The binder covers a surface made of a β-strand, a loop carrying a tryptophan and two prolines, and one face of a helix that mixes leucine with charged side chains. This surface belongs to a putative redox protein from Desulfomonile tiedjei, annotated as a regulator of disulfide bond formation. All structures and changes in binding described here are computed rather than measured, and may be mistaken.

Target sequence: MDKAGLTALKPKRVIDARWTPCPGPLLEAKDGIGHLKEGDVLEIRSHDPGAPGDISAWARKTGHEFLGFITSQGCDRIFIRKKNHL

Starting binder, a 125-residue nanobody: QVQLQESGGGTVQPGGSLKLSCSAAPEISSNIAYAGWFRQAPGQEREFVAGIHVKLDFIYYADSVKGRFTISRDNAMNAVYLQMNSVKAEDTAVYYCAARVRLPLDEYGVSPPYWGQGTQVTVSS

Residues are numbered sequentially along each chain, not by an antibody scheme. The binder's long third loop, CDR3, runs beside the target strand, where G109 and S111 form backbone hydrogen bonds with target V14. Binder R100 and R102 meet the helix's acidic residues, while CDR2 covers target P21, P23 and L27. Binder Y34, F38, A98, P113 and W115 surround target W19. Each mutant is built on the running best, initially this design, and compared with it.

The first mutant swaps P to N at position 113, and predicted affinity rises. Proline simply rests against target W19. Asparagine keeps that contact and adds hydrogen bonds to W19 and the backbone of target D16. Its amide can both donate and accept hydrogen bonds, which probably suits this polar spot beside the ring. N113 is carried forward.

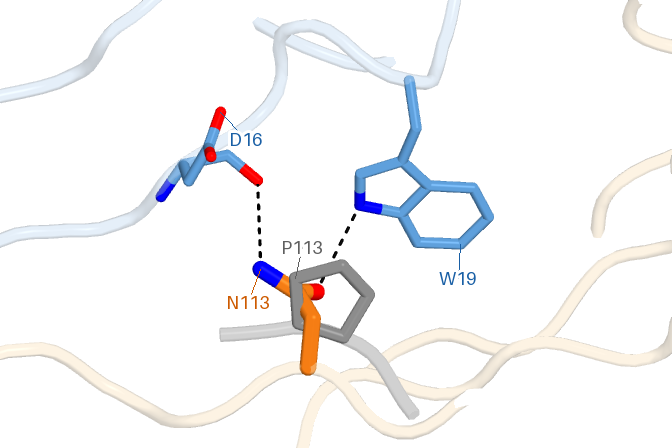
P to N at position 113 beside target D16 and W19, with the old side chain gray, the new one orange and target residues blue. The close-ups each come from a single predicted structure, whose polar contacts are dashed; only those that persist from model to model count as bonds in the text.

Swapping Y to P at position 108 leaves predicted affinity about level. This CDR3 tyrosine lies across target K10, P11 and K12, whereas proline reaches only K12. Elsewhere, binder Y34 and Y60 gain hydrogen bonds to target T20. The ring's broader coverage seems to be worth little. The running best keeps Y108.

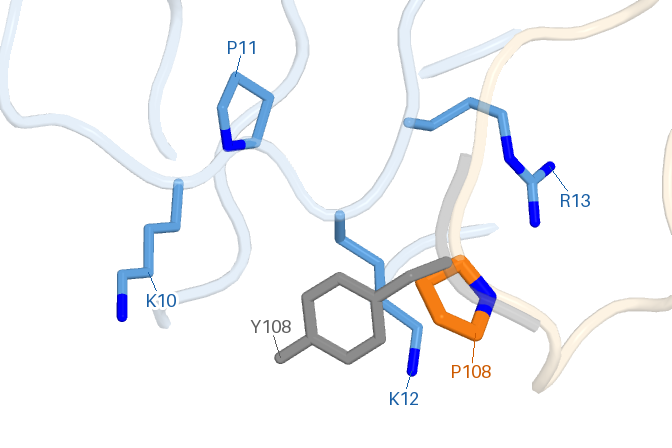
Y to P at position 108, with target K10, P11, K12 and R13.

With G to F at position 36 and L to F at position 103, predicted affinity falls sharply. G36, in CDR1, has no stable contact with the target, and L103, in CDR3, leans on target R13. The mutant cannot be placed reliably, so its contacts are unknown. A ring replacing glycine might crowd the binder's own fold, but either swap could be responsible. Both are dropped.

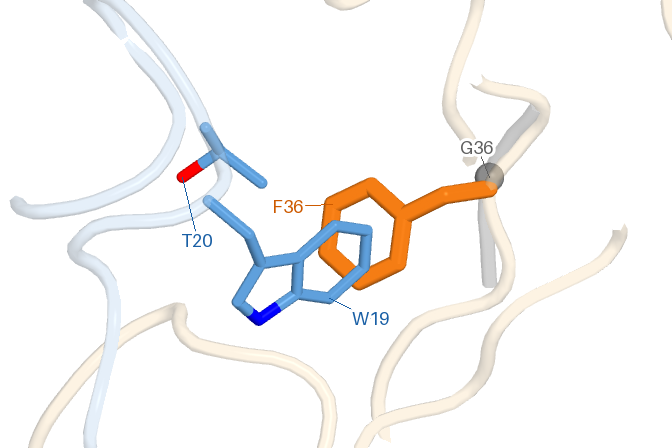
G to F at position 36, overlaid on the earlier design's pose near target W19 and T20.

Next comes R to N at position 100, which brings a large fall in predicted affinity. Arginine lies against target I15 and forms salt bridges with target E28 and D31. The short, neutral asparagine only grazes target I15, D16 and W19. Binder L103 and L105 gain backbone hydrogen bonds to target R13, but these apparently cannot replace a positive charge that reaches both acids. R100 stays.

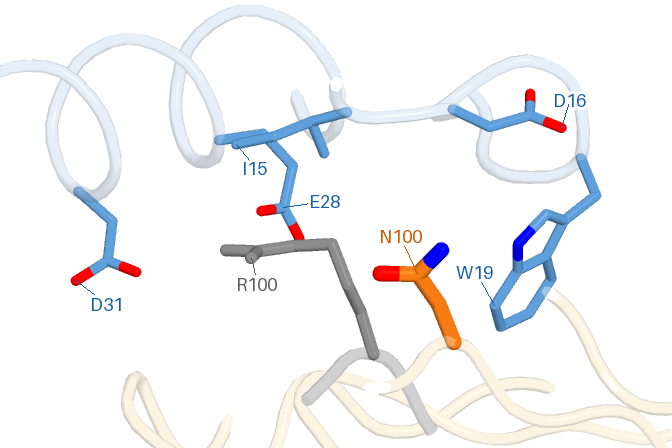
R to N at position 100, among target I15, D16, W19, E28 and D31.

When V changes to E at position 110, predicted affinity rises. Glutamate preserves valine's contact with target V14 on the strand and adds a salt bridge to target R45. It also comes near the like charge of target D16, but the attraction seems to outweigh that repulsion. This mutant becomes the running best.

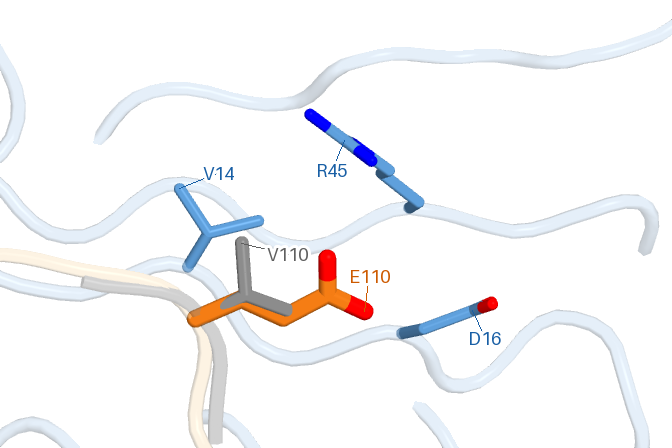
V to E at position 110, with target V14, D16 and R45.

In CDR2, a swap of L to F at position 56 makes predicted affinity fall. Leucine touches target L27 and K30 on the helix, and phenylalanine extends this to target D31, which binder H53 and K55 now touch too. However, binder Y60 loses target L27, and binder N113 and W115 lose target W19. The local gain may come at the expense of fit elsewhere. Leucine is retained.

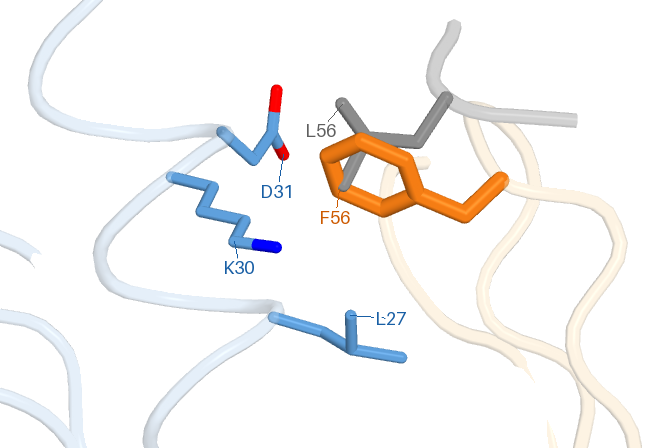
L to F at position 56, against target L27, K30 and D31.

The following mutant carries Y to R at position 34, and its predicted affinity falls steeply. In the running best, this CDR1 tyrosine sits against target W19 and T20. No dependable model of the complex emerges with arginine, so contacts cannot explain the loss. A long, positive side chain may be hard to accommodate here. The swap is discarded.

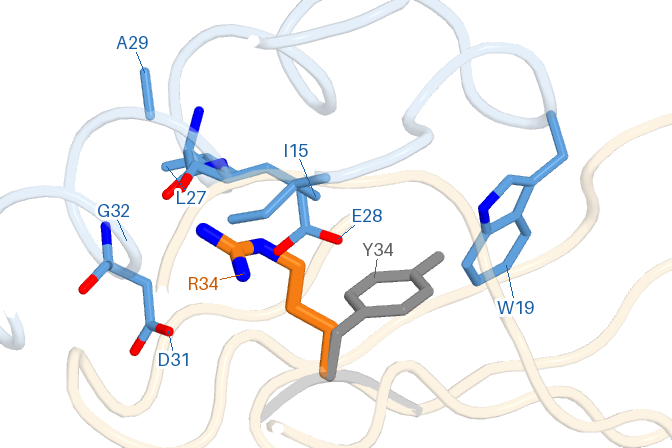
Y to R at position 34, overlaid on the earlier design's pose, with target residues including W19, E28 and D31.

Two neighboring swaps, P to G at position 104 and L to I at position 105, produce a large fall in predicted affinity. Glycine keeps proline's backbone hydrogen bond to target R13. Isoleucine gives up leucine's contact with target H35, and its backbone bonds to target R13 instead of K12. Binder H53 gains contact with target D31, but binder R102 loses its salt bridge there, and binder E107 loses its bond to R13. Replacing rigid proline with flexible glycine may loosen CDR3, although the two effects cannot be separated. Neither swap is kept.

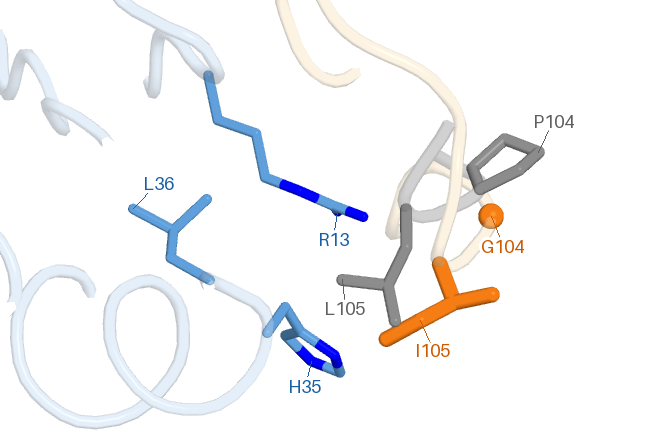
P to G at position 104 and L to I at position 105, with target R13, H35 and L36.

With L to W at position 56, predicted affinity hardly moves. Like phenylalanine, tryptophan adds target D31 to the contacts with L27 and K30. Binder H53 gains target G24, while binder Y34 and A98 lose target W19 and binder Y60 loses L27. Since the larger ring is tolerated, bulk alone cannot explain the phenylalanine result, and the contacts do not clearly account for the difference. L56 remains.

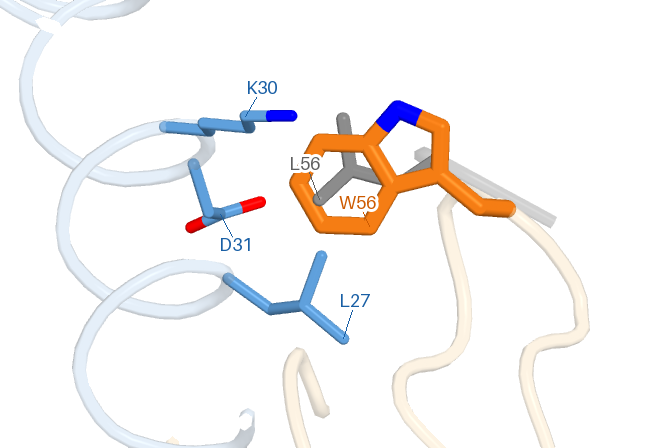
L to W at position 56, against target L27, K30 and D31.

Combining L to I at position 103 with G to R at position 109 makes predicted affinity fall far below the running best. Beforehand, L103 touches and hydrogen-bonds to target R13, and G109 pairs with the backbone of target K12 and V14. The mutant's placement is uncertain. Such close backbone pairing may leave no room for a side chain at 109, though the branched isoleucine could also contribute. The pair is set aside.

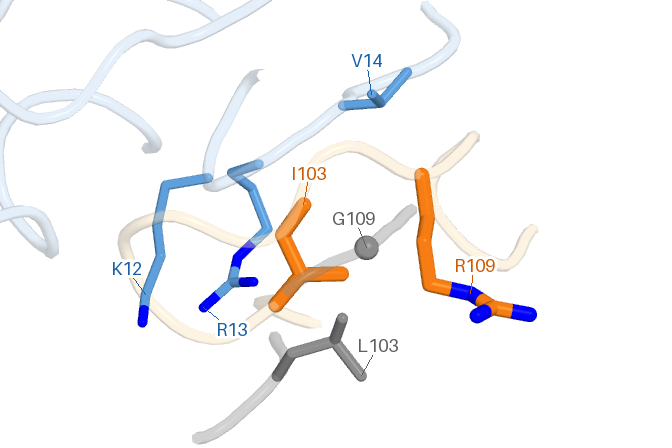
L to I at position 103 and G to R at position 109, overlaid on the earlier design's pose beside target K12, R13 and V14.

For E to Y at position 110 together with S to Y at position 111, predicted affinity falls heavily. The original residues supply the salt bridge to target R45 and a backbone pairing with target V14. Where the tyrosines sit cannot be modelled with confidence. Losing the charge and crowding the strand with rings are both plausible causes. The running best is unchanged.

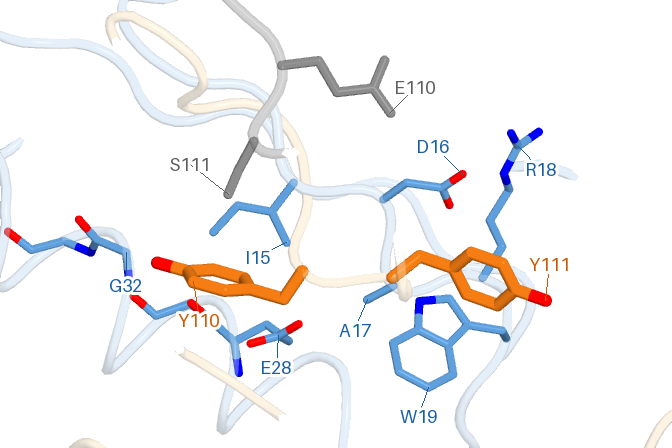
E to Y at position 110 and S to Y at position 111, overlaid on the earlier design's pose, with target residues including I15, D16 and W19.

Another mutant pairs L to P at position 105 with S to D at position 111, and predicted affinity rises. Proline only brushes target K12 and R13, where leucine had a backbone bond to K12 and contact with target H35. Aspartate keeps serine's backbone pairing with target V14 and adds packing and a salt bridge with R13. That charge pair is an appealing explanation, but proline may also help by stiffening the loop. Both swaps join the running best.

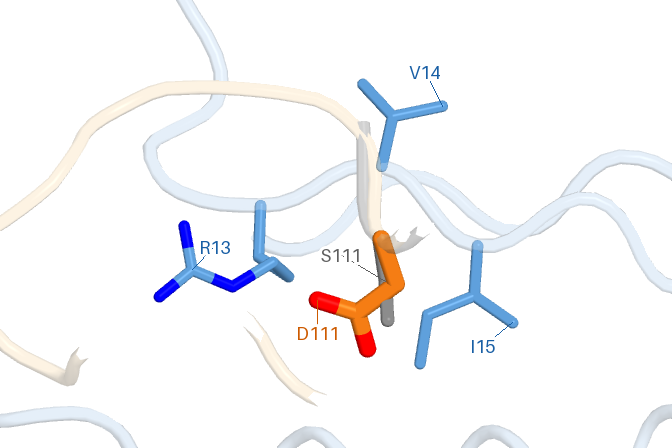
S to D at position 111, with target R13, V14 and I15.

After A to Y at position 33 and D to Y at position 111, predicted affinity falls sharply. In CDR1, alanine scarcely reaches target D31, while Y33 presses against target E28 and hydrogen-bonds to it. Y111 keeps the backbone pairing and touches target R13 and I15, but cannot form the salt bridge. Binder R100 loses packing with E28 and gains contacts with target D16 and W19, while binder H53 loses target L27 and E28. The lost charge, disturbance along the helix, or both may be to blame. Neither tyrosine is retained.

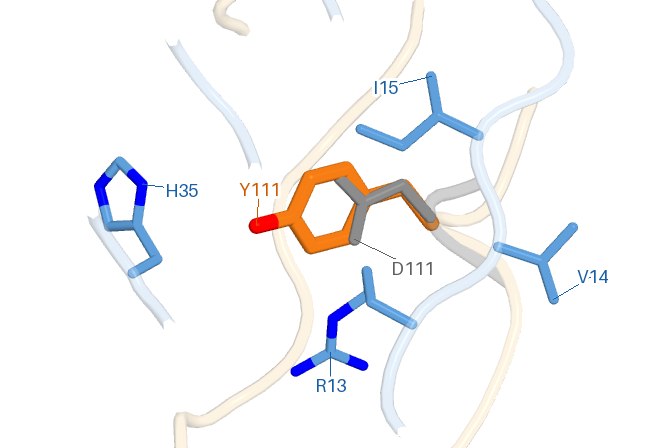
D to Y at position 111, with target R13, V14, I15 and H35.

Swapping Y to S at position 34 and N to I at position 113 gives a rise in predicted affinity. By this stage Y34 touches only target T20, and N113 has just a faint contact with target D16, its earlier hydrogen bonds gone. Serine now hydrogen-bonds to target E28, isoleucine fits against target D16 and W19, and binder R100 also gains contact with W19. A small polar group near the acid and a hydrophobic one beside the ring both make chemical sense, though neither is tested alone. Both are carried forward.

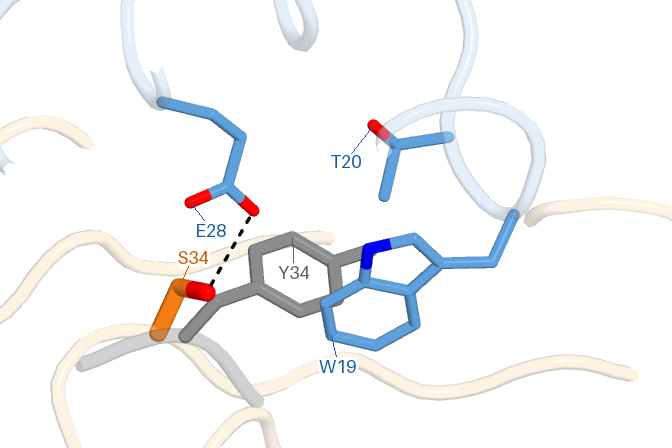
Y to S at position 34, with target W19, T20 and E28.

A swap of P to Q at position 105 has little effect on predicted affinity. In the running best, the proline's backbone bonds to target K12. Glutamine instead touches target H35 and K37 and bonds to the H35 backbone, while binder L103 gains backbone bonds to target R13 and H35. New hydrogen bonds need not pay, perhaps because they replace bonds to water. P105 stays.

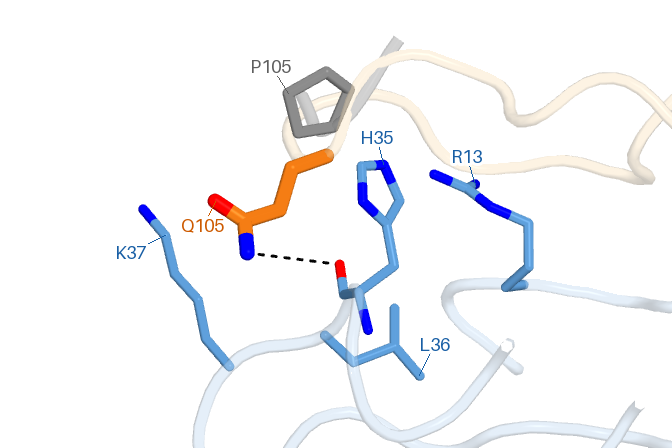
P to Q at position 105, with target R13, H35, L36 and K37.

With Y to M at position 108, predicted affinity holds roughly steady. Methionine keeps the contact with target K12 and gives up target K10 and P11, just as proline did. Two such different replacements suggest that the aromatic ring is dispensable. The swap is not adopted.

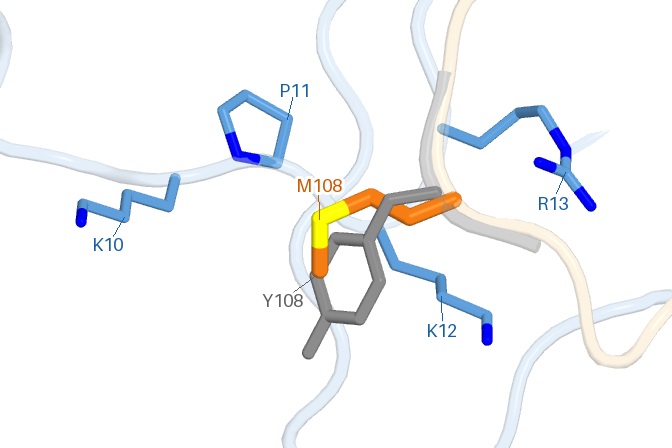
Y to M at position 108, with target K10, P11, K12 and R13.

When R to Y at position 102 accompanies G to D at position 109, predicted affinity falls a long way. Tyrosine still touches target H35, but trades the salt bridge with target D31 for a hydrogen bond and packing. D109 loses glycine's backbone pairing with target K12 and V14 and finds no lasting contact. Binder S34 and H53 adjust their contacts, binder Y60 loses target P21, and binder L103 loses its packing against target R13. The hold on both helix and strand probably suffers, in unknown proportions. Both swaps are rejected.

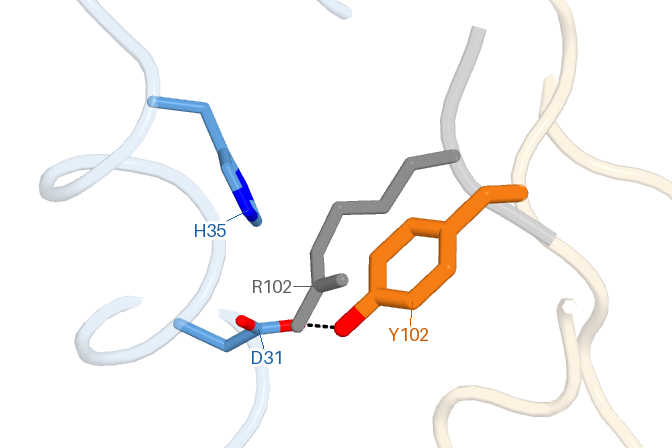
R to Y at position 102, with target D31 and H35.

The best design overall carries Y to S at position 34, L to P at position 105, V to E at position 110, S to D at position 111 and, by way of asparagine, P to I at position 113. Its predicted affinity is far above that of the start, and its interface is modelled with confidence.

Final sequence: QVQLQESGGGTVQPGGSLKLSCSAAPEISSNIASAGWFRQAPGQEREFVAGIHVKLDFIYYADSVKGRFTISRDNAMNAVYLQMNSVKAEDTAVYYCAARVRLPPDEYGEDPIYWGQGTQVTVSS

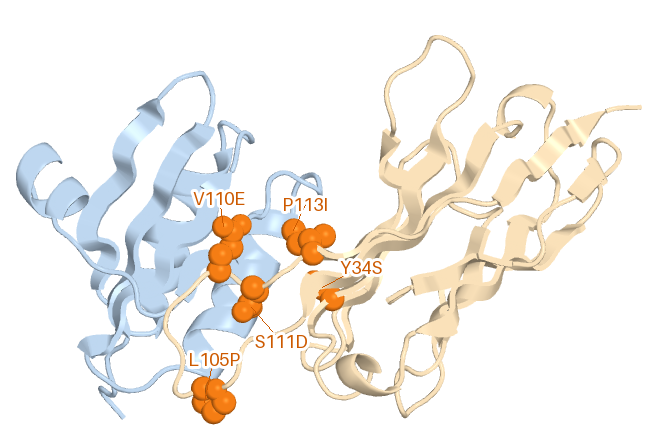
The final complex, with the target pale blue, the binder pale orange and side chains that differ from the start as orange spheres.

Against this target, the predictions favor a CDR3 that pairs its backbone with the strand and matches the charges nearby. Arginines at binder positions 100 and 102 meet the helix's acidic patch, target E28 and D31, while acids at 110 and 111 meet target R45 and R13 respectively. Single swaps support R100 and E110, whereas the evidence for R102, D111 and glycine at 109 comes from paired swaps. Around target W19, the favored design places hydrophobic F38, A98, I113 and W115, with a small polar S34 facing target E28. Binder F48, L56, F58 and Y60 cover the target's loop prolines and L27.

Binder positions 105 and 108 accept some variety. The predictions disfavor asparagine at 100, arginine at 34 and, less strongly, phenylalanine at 56. Paired swaps also counsel caution with side chains at 109, glycine at 104, replacements for L103, and aromatic rings at 33, 36, 110 or 111. Extra contact does not by itself raise predicted affinity, and is most promising when the salt bridges and backbone pairing stay intact.